Fitting a minibinder to a DUF1842 protein

A tryptophan sits among the beta strands of this binding site, its broad aromatic ring accompanied by an arginine and a glutamate. It belongs to our target, a DUF1842 domain-containing protein from Acidiphilium.

The target sequence, possibly one domain of the protein: MPAVWQRATMKDPIGFLASRAGRYSGPGVAHDTRAFTGVLIIDPPLNPANLSYRFTATATDGELLHTEIACLGRNQGDEIEIVHISNNIPGLQHFQLAQSADHDLVLHHGNLADPQSFREIVHLAFSSETTARLSYDWARPGEAIVPQSWVELVKDSP

The starting minibinder, 93 residues long: MDEKVKKILEEVIELLDNEENEIEILLFDVPQPKKPKIIKDEEDLEEVKKLIRLFIKKGGRYKIIIEGNDIRVALTLETEDGKKLLWIKIKKN

The two are predicted to dock like this:
Amino acid sequence: MPAVWQRATMKDPIGFLASRAGRYSGPGVAHDTRAFTGVLIIDPPLNPANLSYRFTATATDGELLHTEIACLGRNQGDEIEIVHISNNIPGLQHFQLAQSADHDLVLHHGNLADPQSFREIVHLAFSSETTARLSYDWARPGEAIVPQSWVELVKDSP
Amino acid sequence: MDEKVKKILEEVIELLDNEENEIEILLFDVPQPKKPKIIKDEEDLEEVKKLIRLFIKKGGRYKIIIEGNDIRVALTLETEDGKKLLWIKIKKN
């Protein structure tokens, strides 16, 4: 057996997310400071190149604040393609993998060099195999990118 | 931490003792699924003040919105007992 074939690395972000498949939940803060309960479901991969996850934020009074589906795929050119759909923004939001570390994925949307564009950074950071933070930093045209919302997640027990 | 943010959080500590203010406080432990602890008595309020002071010292993730007499604060910080999320709404009267 090769000694080095144990786990996905961040050269393989889809494989890494696949290793974290499951349901996570926890408390979060919306951009207007409302508390919410978040649920992140990282689906089992469709194949080694394609995976999706879903995130839902529900306020303490039961109002649906946000729901999104993210799809990640490695195309035939070995490039990662990422799109989101959500209840808050019409159409497909195209993201790029901006950074990846051993346990973190950083995705960005928009032209980060153009301050007159909408810009968003999504950060999914695992602090252990079962704990994570999903955070959204964004800016409207003319504004600086700042932390807007985040959720502290723990994997549900099997 | 931005000095402006530190001053705002120090003021929040003082506002929590003013009985004329309408105050709502939720304290979440991570992990869920526990329901948040709703802070209603003085012993619990002292715990909240300690958490805010710890946040001022150690930092963490925060959101603060001030709109006239309404102050909304959300803090996430690491403690010796794990991560905590503190949500505070104050309406000054």

All structures and binding outcomes here are computed, not measured.

At the start, the binder's Arg61, Lys63 and Thr76 meet that tryptophan, Trp150, while its Phe28, Val30 and Leu85 rest against target Pro27. Each variant makes replacements in the running best binder and is compared with it.

What do p.Tyr62Lys and p.Thr76Val do together?

Result: The variant is a far poorer predicted binder. Previously, Tyr62 on binder strand 2 grazed target Trp150, while Thr76 on strand 3 hydrogen-bonded to it and touched target Glu152. The variant cannot be placed reliably on the target, so contacts offer no explanation.

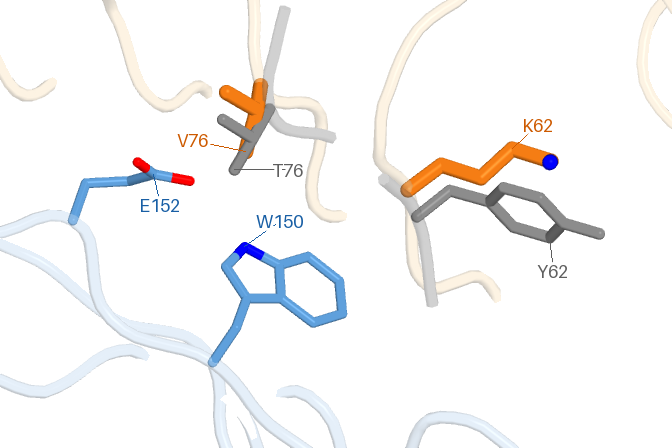
Replacements p.Thr76Val and p.Tyr62Lys with target Trp150 and Glu152, showing old side chains in gray, new ones in orange and target residues in blue. These views use one predicted model apiece and draw its polar contacts as dashes; the text goes by what most predictions agree on, which may be fewer bonds.

What if p.Thr76Val comes with p.Pro31Thr and p.Ile65Lys?

Result: This is a far better predicted binder and becomes the running best. Binder Val76 trades the hydrogen bond for packing against target Trp150. The binder's Thr31 keeps a loop contact with target Val154, and its Lys65 lies against target Asp32 and Thr33, where positive charge plausibly suits the aspartate. Binder Pro33 also settles onto target Ser25, Gly26 and Pro27. No single replacement can take the credit, but valine is evidently tolerated in this combination.

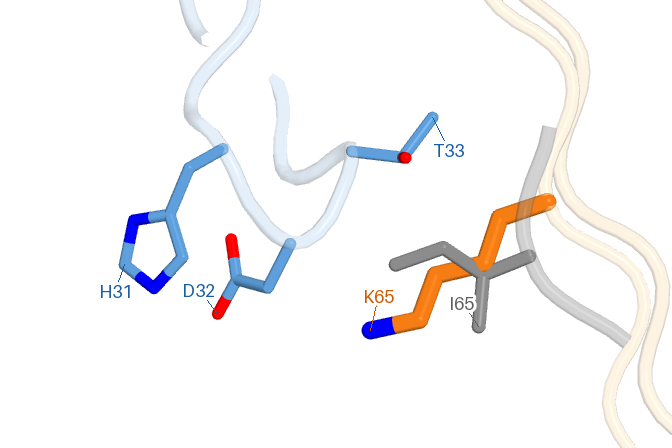
Replacement p.Ile65Lys with target His31, Asp32 and Thr33.

How do p.Lys34Glu and p.Tyr62Gln fare?

Result: The pair is expected to help, and both join the running best. Binder loop residue 34 still touches target Thr37 but no longer holds a positive charge near target Arg23, which may relieve repulsion. Binder Gln62, like the tyrosine, only skims target Trp150, though its contribution cannot be separated out.

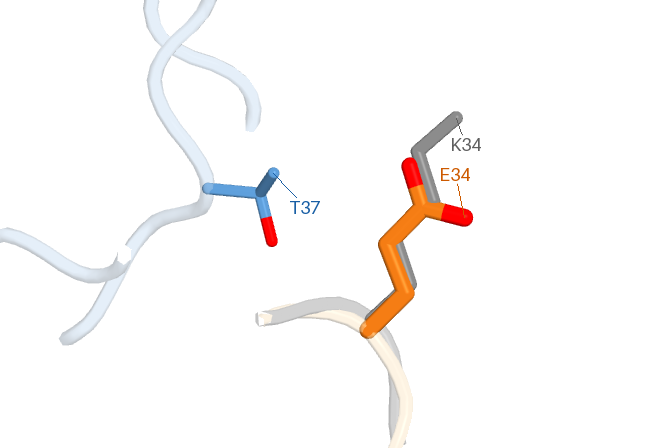
Replacement p.Lys34Glu with target Thr37.

What comes of p.Pro33Lys with p.Val76Pro?

Result: They are expected to hurt badly. Binder Lys33 hydrogen-bonds to target Ser25 and Val154 and forms a salt bridge with Asp156, but gives up proline's contacts with target Gly26, Pro27 and Thr37. Binder Pro76 keeps target Trp150 but loses Glu152 and, lacking a backbone NH, may disturb its own strand.

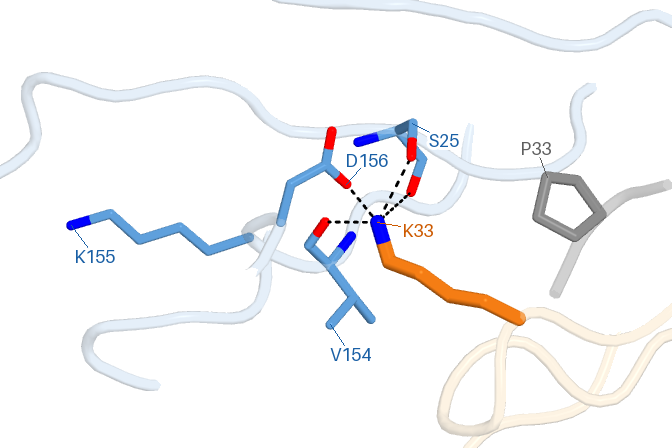
Replacement p.Pro33Lys with target Ser25, Val154 and Asp156, the old binder overlaid on the new pose.

What about p.Pro33Leu, p.Glu34Gln and p.Lys83Glu?

Result: A far poorer predicted binder emerges, with no dependable pose to inspect. Both original loop residues touched target Thr37, and Lys83 on binder strand 4 formed a salt bridge with target Glu152. Reversing that charge could turn attraction into repulsion.

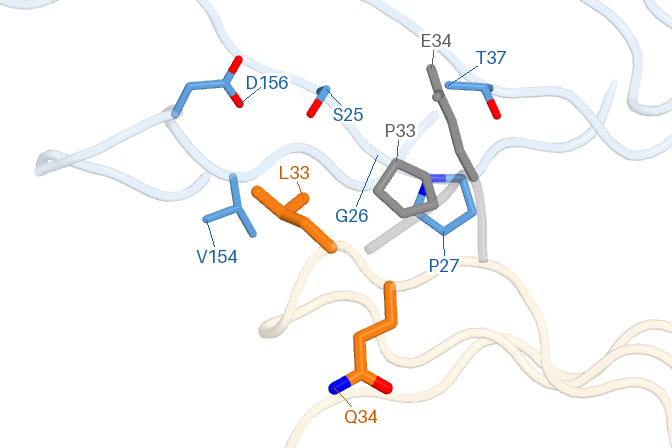
Replacements p.Pro33Leu and p.Glu34Gln, overlaid on the earlier pose, with target Ser25, Gly26, Pro27 and Thr37.

How does p.Pro33Lys do alongside p.Gln62Leu?

Result: This variant is a poorer predicted binder. Binder Lys33 again reaches target Asp156 at the expense of proline's contacts, while binder Leu62 stays marginal. The milder setback hints that binder Pro76 added to the earlier damage.

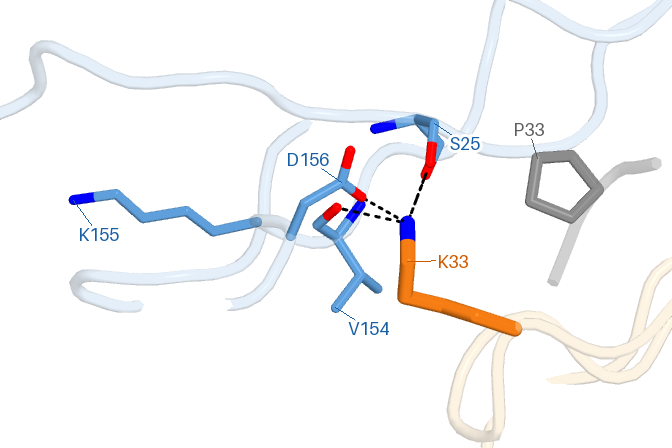
Replacement p.Pro33Lys with target Ser25, Val154 and Asp156, the old binder superimposed on the new pose.

What happens with p.Pro33Gln, p.Val76Gln and p.Lys83Glu?

Result: The combination is expected to hurt. The pose shifts, and binder Gln33 finds no lasting partner. Binder Gln76 hydrogen-bonds to target Trp150 and Glu152 where valine packed. Binder Glu83 pairs with target Arg133 but sits near the like-charged Glu152. The new polar contacts apparently do not repay the losses.

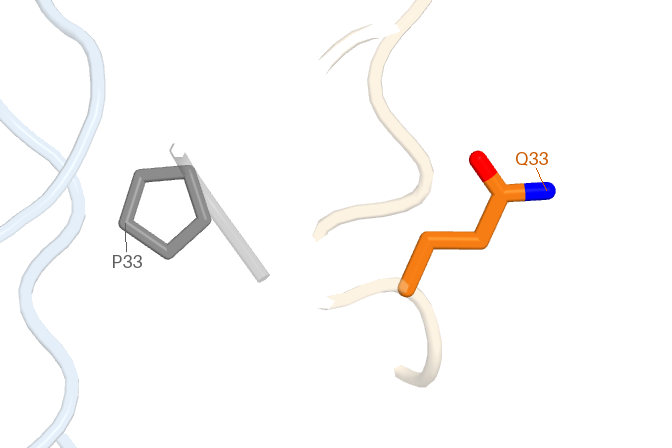
Replacement p.Pro33Gln, the old binder overlaid on the new pose, with no target residue near enough to draw.

What is the effect of p.Arg61Phe and p.Lys65Leu?

Result: They make a far poorer predicted binder. In its loop, binder Phe61 keeps arginine's packing against target Arg133 and Trp150 without the like charge, while binder Leu65 loses target Asp32. Binder Lys63 also leaves target Thr33. Those losses may matter, though they hardly explain so large a drop.

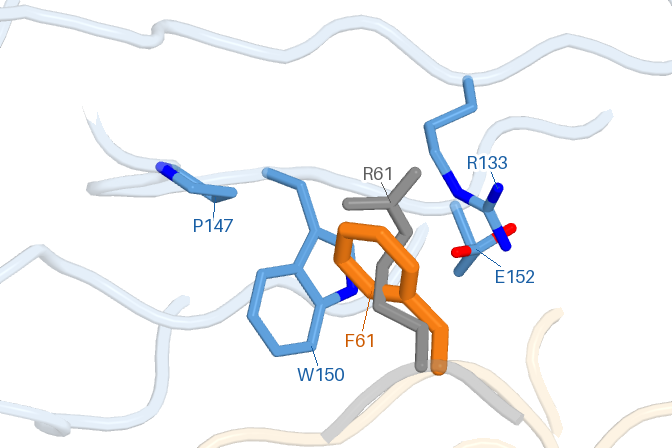
Replacement p.Arg61Phe with target Arg133, Pro147, Trp150 and Glu152.

How does binder strand 1 take p.Leu26Thr and p.Phe28Arg?

Result: These are expected to hurt considerably. Binder Thr26 loses leucine's faint touch on target Thr60. Binder Arg28 keeps target Pro27 and hydrogen-bonds to the backbone of Phe36, but leaves Ala35, a nonpolar spot that probably prefers a ring. Binder Pro33 also loses its backbone hydrogen bond to target Thr37.

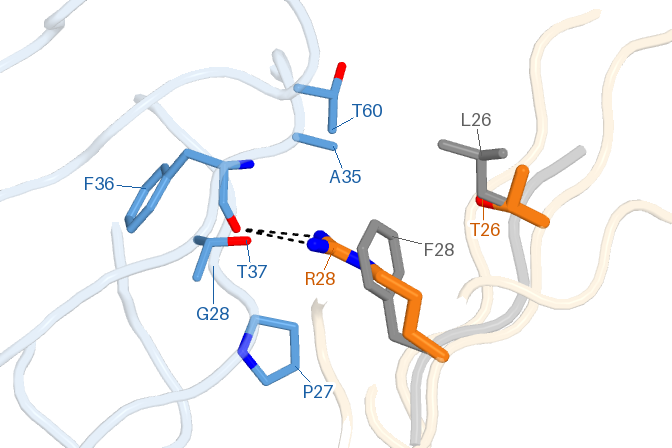
Replacements p.Phe28Arg and p.Leu26Thr with target Pro27, Ala35, Phe36 and Thr60.

What follows from p.Arg61Gly, p.Gln62Asn and p.Lys63Arg?

Result: The variant is a much poorer predicted binder. Binder Gly61 has no side chain to lay against target Arg133 and Trp150, and binder Asn62 remains peripheral. Binder Arg63 hydrogen-bonds to the target backbone at His31 and Gln148 but lacks lysine's contacts with Val29 and Thr33. Lost packing is a plausible cause.

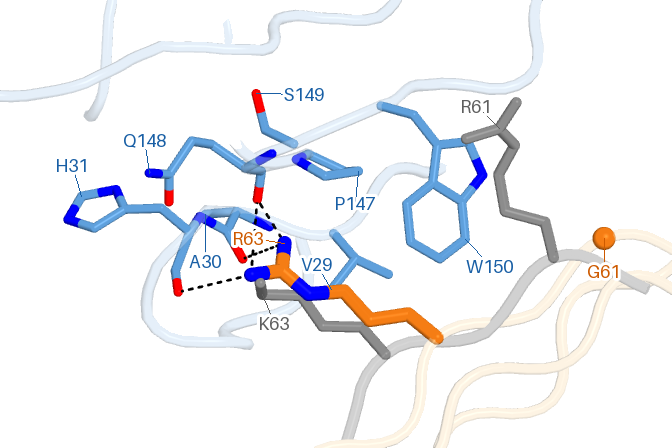
Replacements p.Lys63Arg and p.Arg61Gly with target Val29, His31, Gln148 and Trp150.

Where do p.Gln62Phe and p.Lys63Ser lead?

Result: They give a poorer predicted binder. Binder Phe62 hardly reaches the target. Binder Ser63 hydrogen-bonds to target Trp150 but seems too short to span Val29, His31, Thr33 and Gln148 as lysine does.

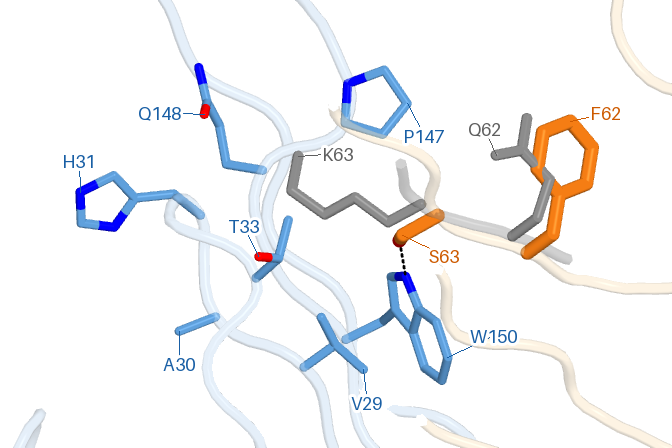
Replacements p.Lys63Ser and p.Gln62Phe with target Val29, His31, Thr33, Gln148 and Trp150.

What about two tyrosines, p.Lys63Tyr and p.Lys65Tyr?

Result: Together they are expected to hurt. Binder Tyr63 retains only target Trp150, and binder Tyr65 only target Thr33. Rigid rings may follow this surface less well than flexible lysines.

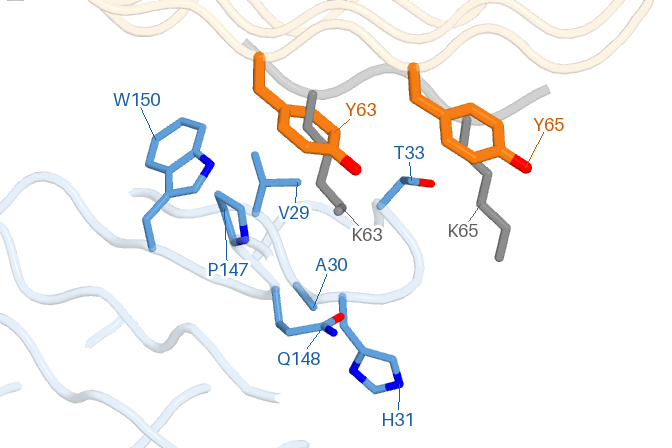
Replacements p.Lys63Tyr and p.Lys65Tyr with target His31, Thr33, Gln148 and Trp150.

How do p.Val30Phe and p.Gln62Tyr compare with the running best?

Result: This is a far poorer predicted binder. Binder Phe30 keeps target Pro27 and adds Glu152, while binder Tyr62 makes no stable contact. The binder's Val76 and Lys83 lose their packing against target Glu152, and its Thr31 leaves target Val154, suggesting that the larger loop residue crowds its neighbours.

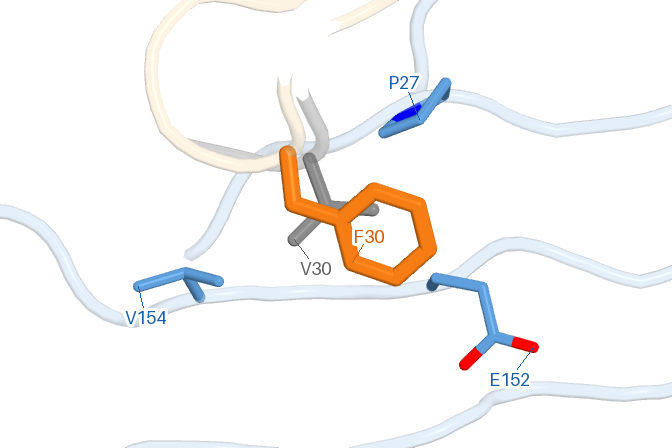
Replacement p.Val30Phe with target Pro27, Glu152 and Val154.

What do p.Gln62Leu and p.Lys65Trp bring?

Result: The pair is expected to hurt. Binder Leu62 still just brushes target Trp150. Binder Trp65 keeps target Thr33 but loses Asp32, as leucine and tyrosine do. The starting isoleucine reaches Asp32 too, so shape may matter alongside charge.

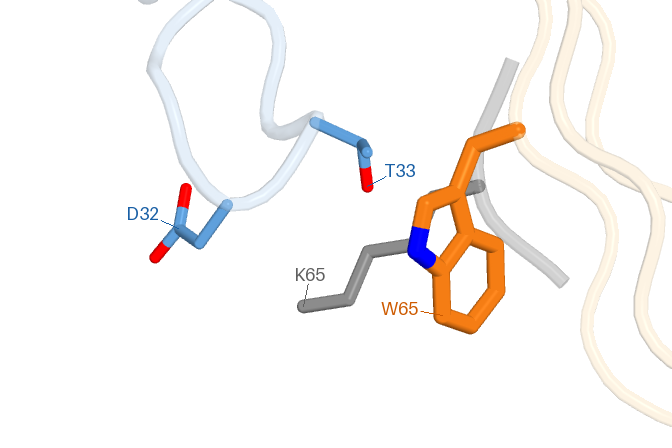
Replacement p.Lys65Trp with target Asp32 and Thr33.

How do p.Phe28Leu, p.Lys63Asp and p.Lys83Phe turn out?

Result: They are expected to hurt greatly, and no trustworthy pose is found. The binder gives up its ring against target Pro27 and Ala35, its long reach across target Trp150, and its salt bridge to target Glu152. Any of these could contribute.

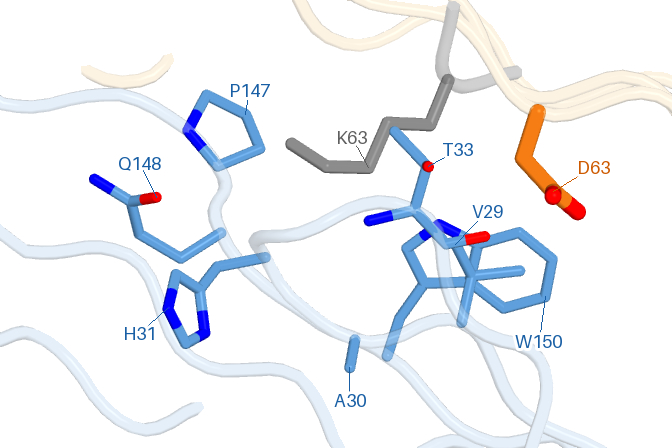
Replacement p.Lys63Asp with target Val29, His31, Thr33, Gln148 and Trp150.

What changes with p.Arg72Glu and p.Leu85Ile?

Result: The outcome is a far poorer predicted binder. On binder strand 3, Glu72 keeps target Thr33 but loses arginine's hydrogen bond to the backbone of Asp32, whose charge may also repel it. On binder strand 4, Ile85 holds target Pro27 and Val29 but misses Gly28, perhaps because it branches closer to the backbone than leucine.

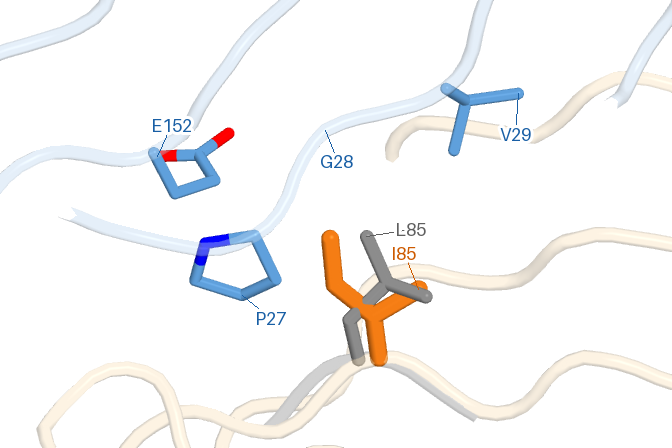
Replacement p.Leu85Ile with target Pro27, Gly28, Val29 and Glu152.

The overall best carries p.Pro31Thr, p.Lys34Glu, p.Tyr62Gln, p.Ile65Lys and p.Thr76Val. It is a far better predicted binder than the start, with a confidently modelled interface.

Its sequence: MDEKVKKILEEVIELLDNEENEIEILLFDVTQPEKPKIIKDEEDLEEVKKLIRLFIKKGGRQKIKIEGNDIRVALVLETEDGKKLLWIKIKKN

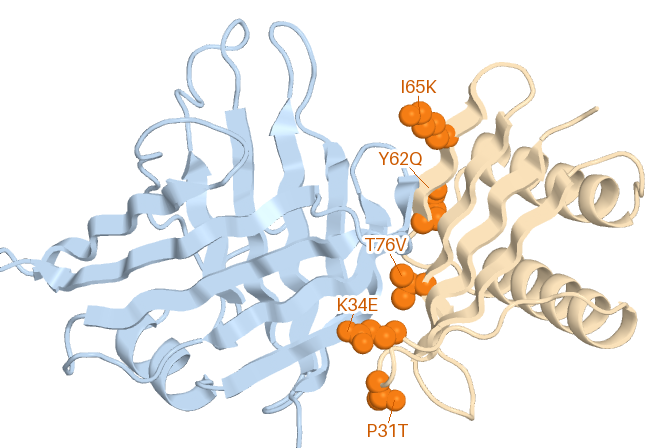
The whole final complex, with the target pale blue, the binder pale orange and side chains that differ from the start as orange spheres.

What does this target want? Because replacements always come in groups, each preference is an inference. The predictions favor nonpolar cover for the target strand from Ser25 to Val29, supplied by the binder's aromatic Phe28, small Val30, Pro33 and Leu85. Around target Trp150, they favor the binder's compact Val76 and long Arg61 and Lys63.

They also favor positive side chains near the target's acids, with binder Lys65 and Arg72 at target Asp32 and binder Lys83 at target Glu152, and glutamate over lysine at binder position 34. They argue against bulk at binder position 30, rings at 63 or 65, proline at 76, and trading Pro33's broad packing for new polar contacts.